# Changing a minibinder against UniProt Q56419

The target is the protein with UniProt accession Q56419.

Target sequence: MEGRTLEEVQEEVFKRHGVLVPKKELEDLAKALEEAGLLLTEKVEARLKEEEEKLKRERPMRLAGLSYPEGEREARAFLEAFRASYPGEGEEARVLLMPHLEPSRVPEVYGAALAALEKTPPPERIYLVGVAHRPLKEKAAALPVPFQTPFGPALPDLPALQALDALLPFELFNTPLAFREEHSLELPLFFLKGRFPEARVLPLLVARRSPELGEALKVVLRDFPGLLVLAVDLSHVGPRFGDTPLTRTLAEEARRRDLGFLERLAEGEPEAALAFLGANPTRIDGVEVVASLLPLLRERKGKVLAHRLDLEAPTLSAVGAGTLVL

Starting binder: SMEEKIRELAEKLAKLAQELAELAAQGEDPEELEKKMEEFIRVLLELYELTKEMNNPEAEYWLEMTVELVWEFLDAFREGNVEDAVELLMYIAEAARYLAEALS

The predicted pose of the binder on its target:
């Protein structure tokens, strides 16, 4: 099918990914659900309850052997290869914005993050803020347990997490299951734990903007200093994301929007960065994180170290990734 | 209004996802299950078309979450992972309820 138009590829991608579901696929789905029956729902509920209880003790690796090596020796070689993919020098970060996109897709962007960490004094703790890919019971959540890595467990900073919980108008420890498969924490954590093996972690997810989280974190960071990491991806464009097929013009526009957003953050103007996106509509999965953390980003100047718009040729889609130090 | 229409469709989508999970659990009415599934897909497509003009970042977030979860649901179904598919219907219902709340 090498001669298909972009429109034909878009239609096929939409059909495959469920936006335009053929009647036959609907019928097959209904039959499969019927065959699953009553036992299946009770079985799923029981499994979810069991997994939730396990997550109250630890969060196991889900992406070892898939996105990064499982063994410690191989994992260290992996880190070094990623650092080498970025030939530049880093800068000290008090705030680091880095991606959570598949690392092999944007190696120099992760390499830029490693370069920044080389210039950053080892923190006592890391505030790792990711994007929830499952519904949370509240606007944000944390999971106060060890996260397993090839470099050993990333231990939670329980005093800082408890202080944060006490300042919020909602329970912070609210949706353990949302962390089970959350790659926006696991992928950045691999790099962070590999570089800072002694740092404790505050693993945080944002689902919906929470000004309260940003205000509370500003207070907590004064008493519990550490590195703030925003683990966010940038533009999402193309049929995989319910958009038109990627063209050269759309790719250039997406890159311009990503860089314009990052540059405004780098000037210490996070409200201007968000307003820039409002005037230039885009799907950026990190917007809720930035909008929640405004008090921590205002007047903090820095530098964009790297950016890539990662092209997915089979889907005519792209995802932006960047590294920003503040 | 356009936002009221979107809110009503989101509430309907959440209800349909909940009902699909419950009907699958009961296993008693295959014709009702098929009817609900067809309606679920049609409501999602209508929501998808209407949301391009939505000026509400929280609602846009939850719609994008819902769409992503539907992609995962269909992948789980095509791979024969029916337990995962049922779990994803529960998440879809929750995401659609949050979408409706964002438009209230």
């Amino acid at each position: 099918m090498e001669g298909r138009t972009l429109e034909e590829v878009q239609e096929e991608v939409f059909k495959r990914h469920g936006v335009l579901v053929p009647k036959k696929e609907l019928e097959d789905l209904a039959k499969a659900l019927e065959e699953a029956g009553l036992l299946l729902t009770e079985k799923v509920e029981a499994r979810l309850k069991e997994e939730e209880e396990k997550l109250k003790r630890e969060r196991p690796m889900r992406l070892a052997g898939l996105s990064y090596p499982e063994g410690e020796r191989e994992a260290r070689a992996f880190l070094e290869a990623f650092r080498a993919s970025y030939p530049g020098e880093g800068e000290e970060a008090r705030v680091l914005l880095m991606p959570h996109l598949e690392p092999s897709r944007v190696p120099e962007v992760y390499g830029a993050a490693l370069a920044a960490l080389e210039k950053t004094p080892p923190p006592e703790r890391i505030y790792l803020v990711g994007v929830a890919h499952r519904p949370l019971k509240e606007k944000a959540a944390a999971l106060p347990v060890p996260f397993q890595t090839p470099f050993g467990p990333a231990l939670p900073d329980l005093p800082a997490l408890q202080a944060l919980d006490a300042l919020l108008p909602f329970e912070l420890f609210n949706t353990p299951l949302a962390f089970r498969e959350e790659h926006s924490l696991e992928l950045p954590l691999f790099f962070l734990k590999g570089r800072f093996p002694e740092a404790r972690v505050l693993p945080l997810l944002v689902a919906r903007r929470s000004p309260e989280l940003g205000e509370a974190l500003k207070v907590v960071l004064r008493d519990f200093p550490g590195l703030l990491v925003l683990a966010v991806d940038l533009s999402h464009v193309g049929p995989r994301f319910g958009d038109t097929p990627l063209t050269r013009t759309l790719a250039e526009e997406a890159r311009r929007r990503d860089l314009g957003f990052l540059e405004r953050l780098a000037e210490g103007e996070p409200e201007a960065a968000l307003a820039f996106l409002g005037a230039n509509p885009t799907r950026i999965d990190g917007v809720e994180v930035v909008a929640s953390l405004l008090p921590l980003l205002r007047e903090r100047k820095g530098k964009v170290l790297a950016h890539r718009l990662d092209l997915e040729a089979p889907t005519l889609s792209a995802v932006g990734a960047g590294t920003l130090v503040l | 209004s356009m936002e009221e229409k979107i809110r009503e469709l989101a509430e309907k989508l959440a209800k349909l996802a909940q009902e699909l999970a419950e009907l699958a659990a009961q296993g008693e009415d295959p014709e009702e299950l098929e009817k609900k599934m067809e309606e679920f897909i049609r409501v999602l497509l209508e929501l998808y078309e209407l949301t391009k003009e939505m000026n509400n970042p929280e609602a846009e977030y939850w719609l994008e979450m819902t769409v992503e979860l539907v992609w995962e649901f269909l992948d789980a179904f095509r791979e024969g992972n029916v337990e995962d598919a049922v779990e994803l219907l529960m998440y879809i219902a929750e995401a659609a309820r949050y979408l409706a709340e964002a438009l209230s």

All structures and effects on binding here are computed predictions, not measurements.

## Glu64→Gln, Arg78→Met

Binder Glu64 and Arg78 form salt bridges with target Arg283 and Glu25, respectively. What happens when both lose their charge?

Result: Predicted affinity holds about level, and the starting design remains the baseline. The variant cannot be placed reliably on the target, so contacts offer no explanation.

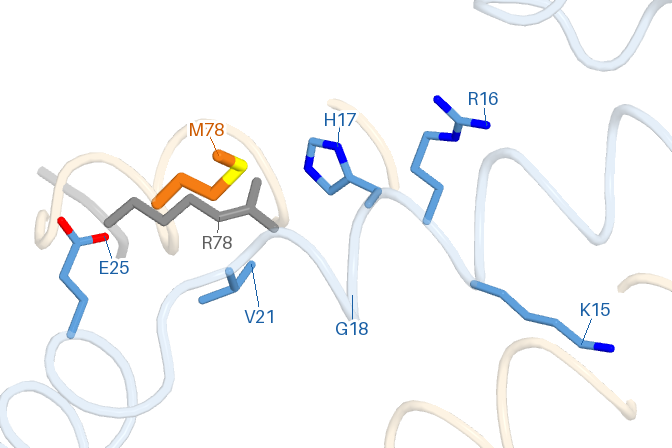
Arg78→Met, old side chain gray and new orange, with target Lys15, Arg16, His17, Gly18, Val21 and Glu25 in blue. The close-ups each come from a single predicted structure, whose polar contacts are dashed; the text follows the consensus of the predictions, so the two can differ.

## Tyr61→Met, Met65→Trp

Binder Tyr61 hydrogen-bonds to the backbone of target Ala132 and Ala207, while Met65 rests on target His133 and Arg134. What follows from removing the hydroxyl and enlarging its neighbor?

Result: The variant roughly ties in silico and is set aside. It docks differently, with Met61 on target Phe14 and Gly18, and Trp65 along target Leu6 to Phe14.

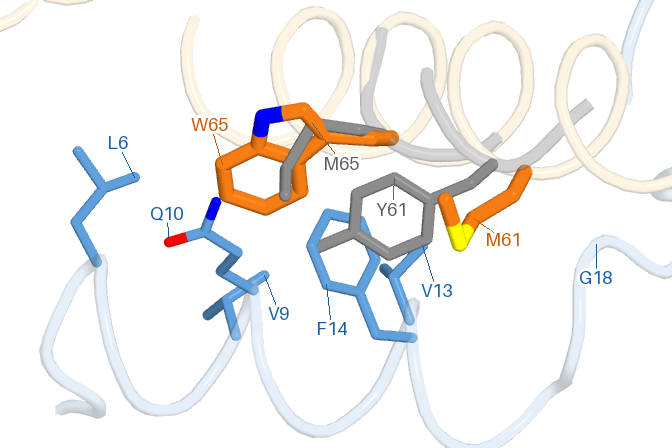
Met65→Trp and Tyr61→Met, old binder overlaid on the new pose, with target Leu6, Val13, Phe14 and Gly18.

## Met37→Leu, Val67→Ile, Arg97→Glu

Binder Met37 lies against target Leu26 and Leu29; the other two positions have no stable contact. Do these changes matter?

Result: Predicted affinity increases, making this the baseline. Leu37 keeps both leucine partners, and Ile67 reaches target Phe241 and Gly242. Isoleucine's extra carbon may extend the hydrophobic packing, though no change is tested alone.

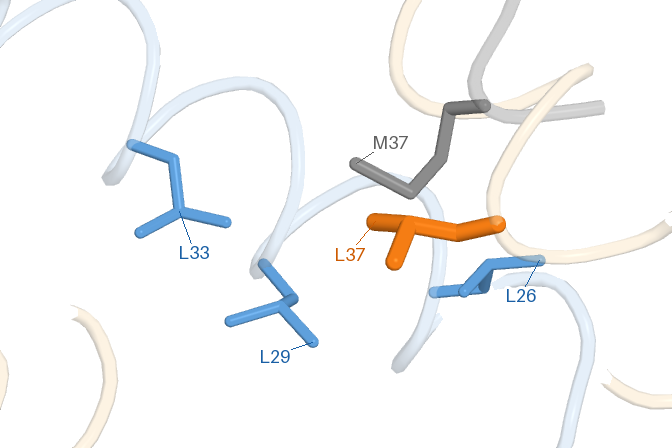
Met37→Leu with target Leu26, Leu29 and Leu33.

## Ala25→Val, Trp62→Tyr, Glu72→Tyr, Val86→Met, Glu87→Trp

Binder Ala25 grazes target Leu38 and Thr41, Trp62 meets target Pro135 and Arg208, and Val86 meets target Leu40 and Val44. Glu72 pairs with target Arg134, and Glu87 with target Arg47 and Arg180. How does replacing all five fare?

Result: The variant underperforms by a wide margin in silico, has no dependable pose and is dropped. Aromatic rings cannot replace salt bridges to arginine, a plausible cause, but the other changes may contribute.

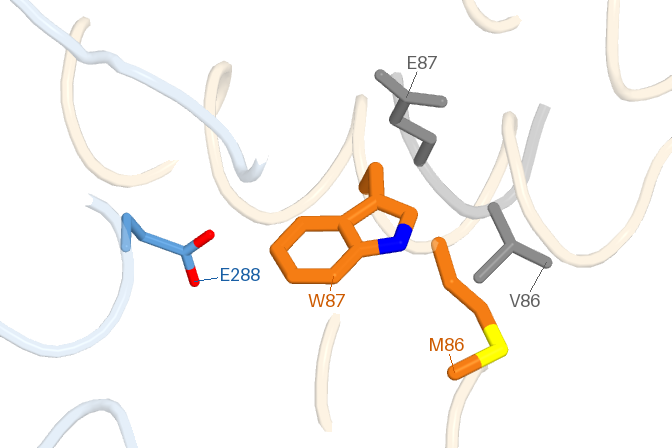
Glu87→Trp and Val86→Met, old binder overlaid on the new pose, with target Glu288.

## Ala25→Phe, Glu34→Leu, Tyr61→Val, Met65→Leu, Leu88→Asp

Binder Glu34 pairs with target Lys23, Tyr61 touches target Ala207 and Arg208, and Met65 covers target His133 to Pro135. Ala25 and Leu88 brush target Leu38 and Arg134, respectively. What does this set do?

Result: Predicted affinity decreases, so the baseline stands. The binder shifts, putting Leu34 on target Gly37 and Leu38, and Leu65 along target Leu6 to Val13. The replaced side chains may have helped hold the earlier pose.

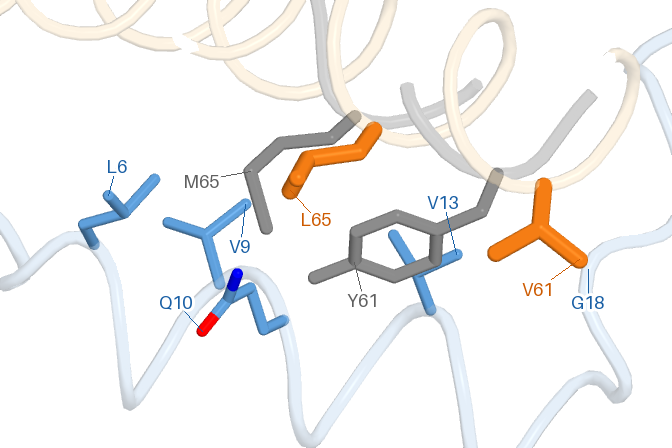
Met65→Leu and Tyr61→Val, old binder overlaid on the new pose, with target Leu6, Val9, Gln10, Val13 and Gly18.

## Lys36→Glu, Ile41→Val, Leu44→Val, Glu79→Lys, Tyr98→Met

Of these binder residues, only Ile41 and Tyr98 have steady partners, target Val21 and Pro135 respectively. What comes of three smaller side chains and two charge reversals?

Result: This variant outperforms the baseline in silico and replaces it. Val41 touches target Leu6, Val21 and Leu26, while Met98 loses contact. Valine may let its helix settle against that hydrophobic patch, but credit belongs to the group.

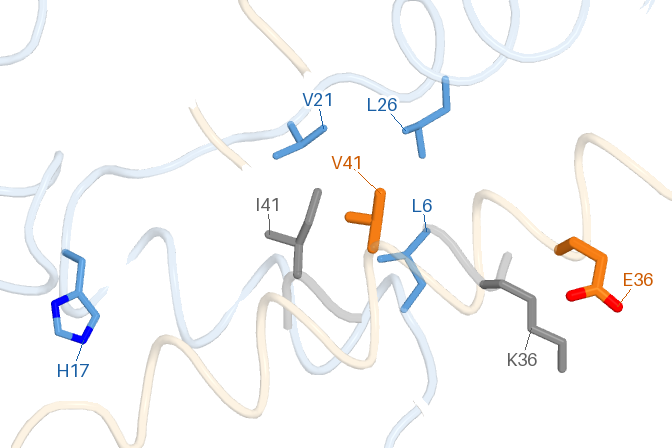
Ile41→Val and Lys36→Glu with target Leu6, His17, Val21 and Leu26.

## Glu34→Lys, Lys52→Arg

Binder Glu34 sits near the like-charged target Glu27, and Lys52 forms a salt bridge with target Asp243. What if the first turns positive and the second becomes arginine?

Result: Predicted affinity barely moves, and neither change is kept. Lys34 only skims target Ala30, while Arg52 trades the bridge for backbone hydrogen bonds to target Phe241 and Gly242. Gains and losses may cancel.

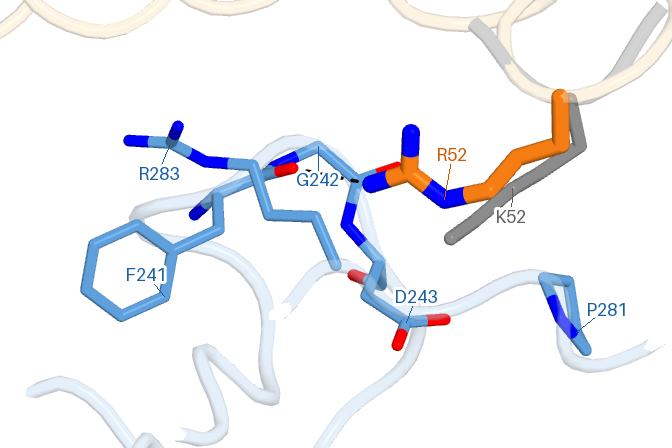
Lys52→Arg with target Phe241, Gly242, Asp243, Pro281 and Arg283.

## Met98→Arg

Binder Met98 has no lasting target contact. Does a long, positive side chain make a difference?

Result: It is about even in silico, so the baseline stays. Arg98 hydrogen-bonds to the backbone of target Leu136, but repulsion from target Arg208 may offset that.

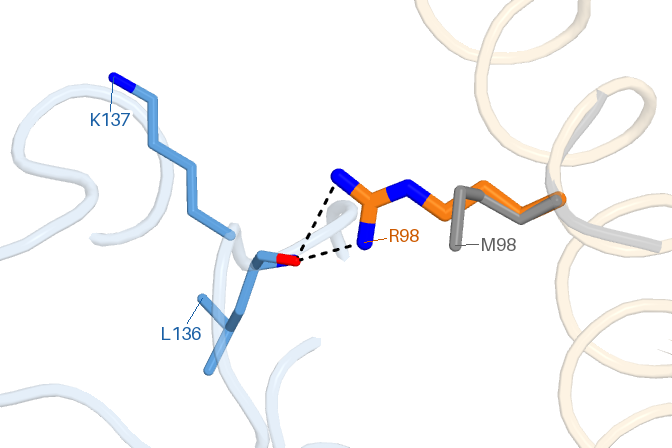
Met98→Arg with target Leu136 and Lys137.

## Glu64→Gln, Met98→Arg

Binder Glu64 forms a salt bridge with target Arg283, and Met98 still lacks a partner. What happens when these two changes meet?

Result: Predicted affinity increases, and both enter the baseline. Gln64 lightly touches target Phe241 and Arg283, and Arg98 again bonds to target Leu136. Since Arg98 alone is neutral, Gln64 makes the difference here. It brings no gain alongside Arg78→Met, however, so its benefit probably depends on context.

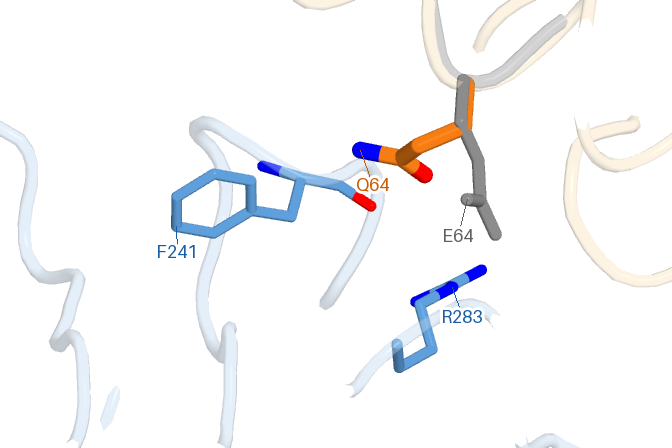
Glu64→Gln with target Phe241 and Arg283.

## Asn55→Asp

Binder Asn55 occupies a loop with no steady target contact. Does a negative charge there register?

Result: Predicted affinity is essentially unchanged, as is the baseline. Asp55 also finds no partner, which may be why.

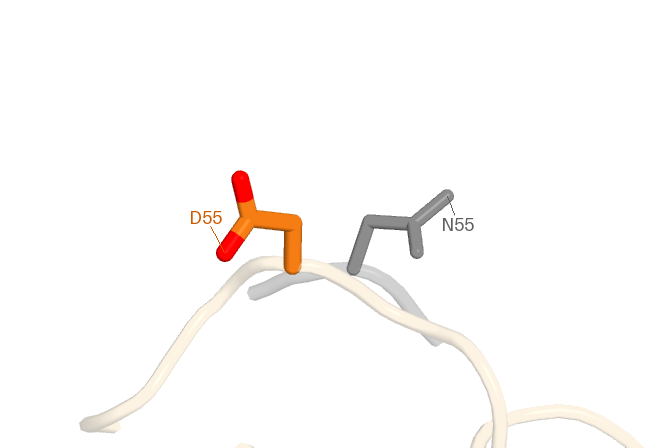
Asn55→Asp, with no target residue near enough to draw.

## Leu33→Ile

Binder Leu33 leans on target Ala30 and Glu34. What does moving the side chain's branch point do?

Result: The variant roughly matches the baseline in silico and is not adopted. Ile33 touches target Leu33 and Glu34, apparently an equivalent hydrophobic fit.

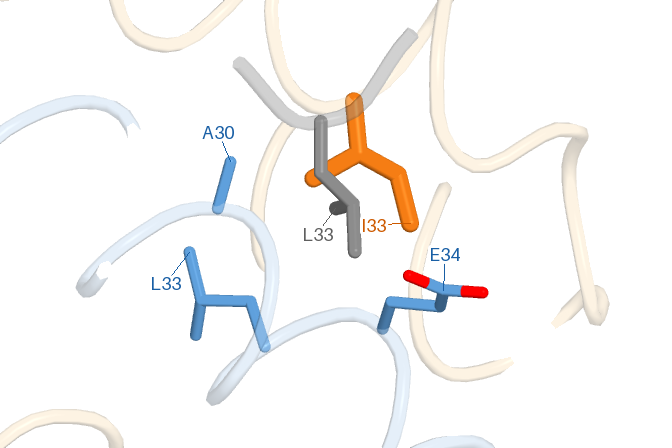
Binder Leu33→Ile with target Ala30, Leu33 and Glu34.

## Thr51→His, Asp84→Leu

Binder Thr51 hydrogen-bonds to the backbone of target Gly242, and Asp84 pairs with target Arg47. How do a ring and a hydrocarbon serve instead?

Result: The variant probably underperforms in silico and is left behind. Neither new residue holds a contact. Leucine cannot balance the arginine's charge, though either lost interaction could be responsible.

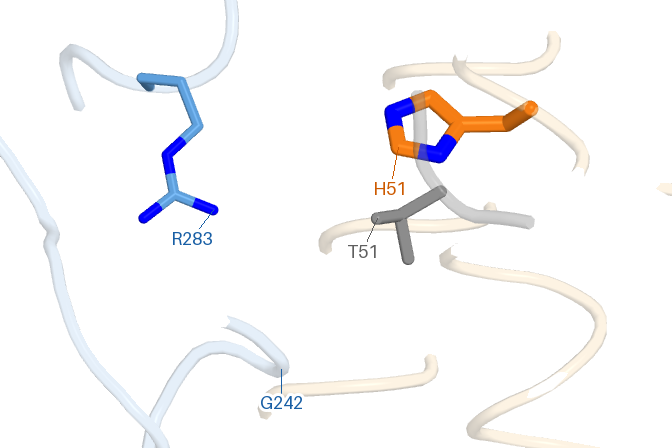
Thr51→His with target Gly242 and Arg283.

## Ala25→Gly, Leu33→Ile

Binder Ala25 lightly contacts target Gly37 to Leu39 and Thr41, while binder Leu33 meets target Ala30 and Glu34. What if a more flexible loop accompanies the isoleucine?

Result: No clear shift in predicted affinity appears, and the baseline holds. Gly25 grazes target Leu38, and Ile33 keeps the leucine's partners while adding target Leu33, suggesting a similar fit.

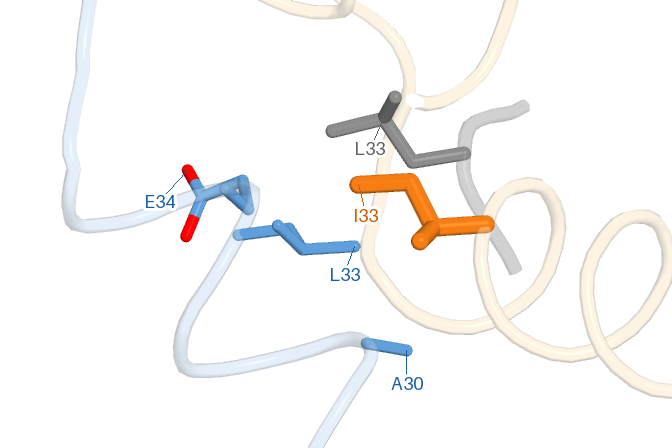
Binder Leu33→Ile beside target Ala30, Leu33 and Glu34.

## Ala25→Gly, Asn55→Asp, Glu60→Asp

Binder Ala25 only brushes the target around Leu38, and binder Asn55 and Glu60 have no steady partners. What do these peripheral changes do together?

Result: The variant outperforms in silico and becomes the baseline. None of the new residues holds a target contact, so contacts do not explain the gain. Only Glu60→Asp is previously untried, but the combination could be what matters.

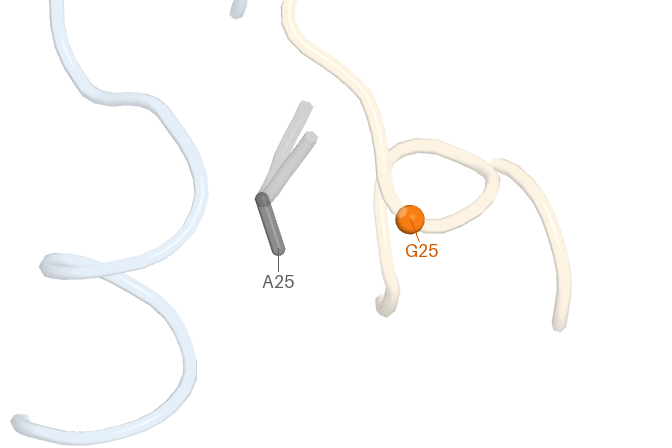
Ala25→Gly, old binder overlaid on the new pose, with no target residue near enough to draw.

## What the target wants

That last variant is the best overall, with predicted affinity far above the start.

Final binder: SMEEKIRELAEKLAKLAQELAELAGQGEDPEELEKELEEFVRVVLELYELTKEMDNPEADYWLQMTIELVWEFLDAFRKGNVEDAVELLMYIAEAAERLAEALS

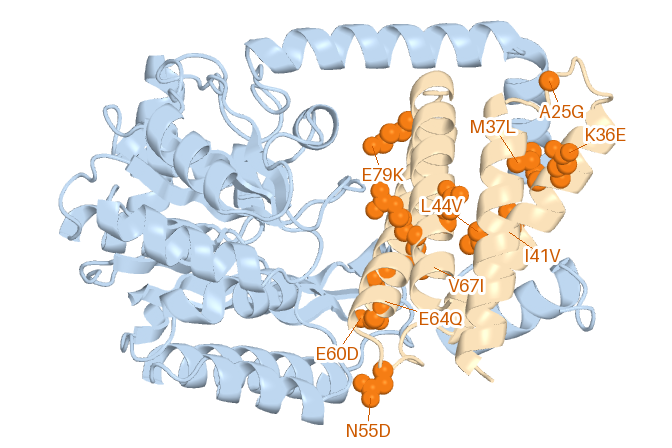
The final complex, target pale blue and binder pale orange, with side chains that differ from the start as orange spheres.

The predictions favor modest aliphatic side chains at binder positions 33, 37, 41 and 45, against a target surface that includes Leu6, Val9, Val13, Leu26, Leu29 and Ala30. Larger binder residues, Tyr61, Trp62, Met65 and Tyr91, cover the target loops around Pro135 and Arg208, while binder Tyr48 and Trp71 reach the loop around target Arg240.

They also favor keeping acids at binder positions 72, 83, 84 and 87, facing target Arg134, Lys43, Arg47 and Arg180. Not every salt bridge is needed: neutral Gln64, which hydrogen-bonds to target Arg283 in the final model, is preferred when binder Arg98 is present.

The models argue against aromatic or hydrophobic replacements for the acids at 72, 84 and 87, although these are tried only in groups and the loss involving 84 is uncertain. Changing binder positions 61 and 65 together also deserves caution, since both such variants alter the pose without raising predicted affinity.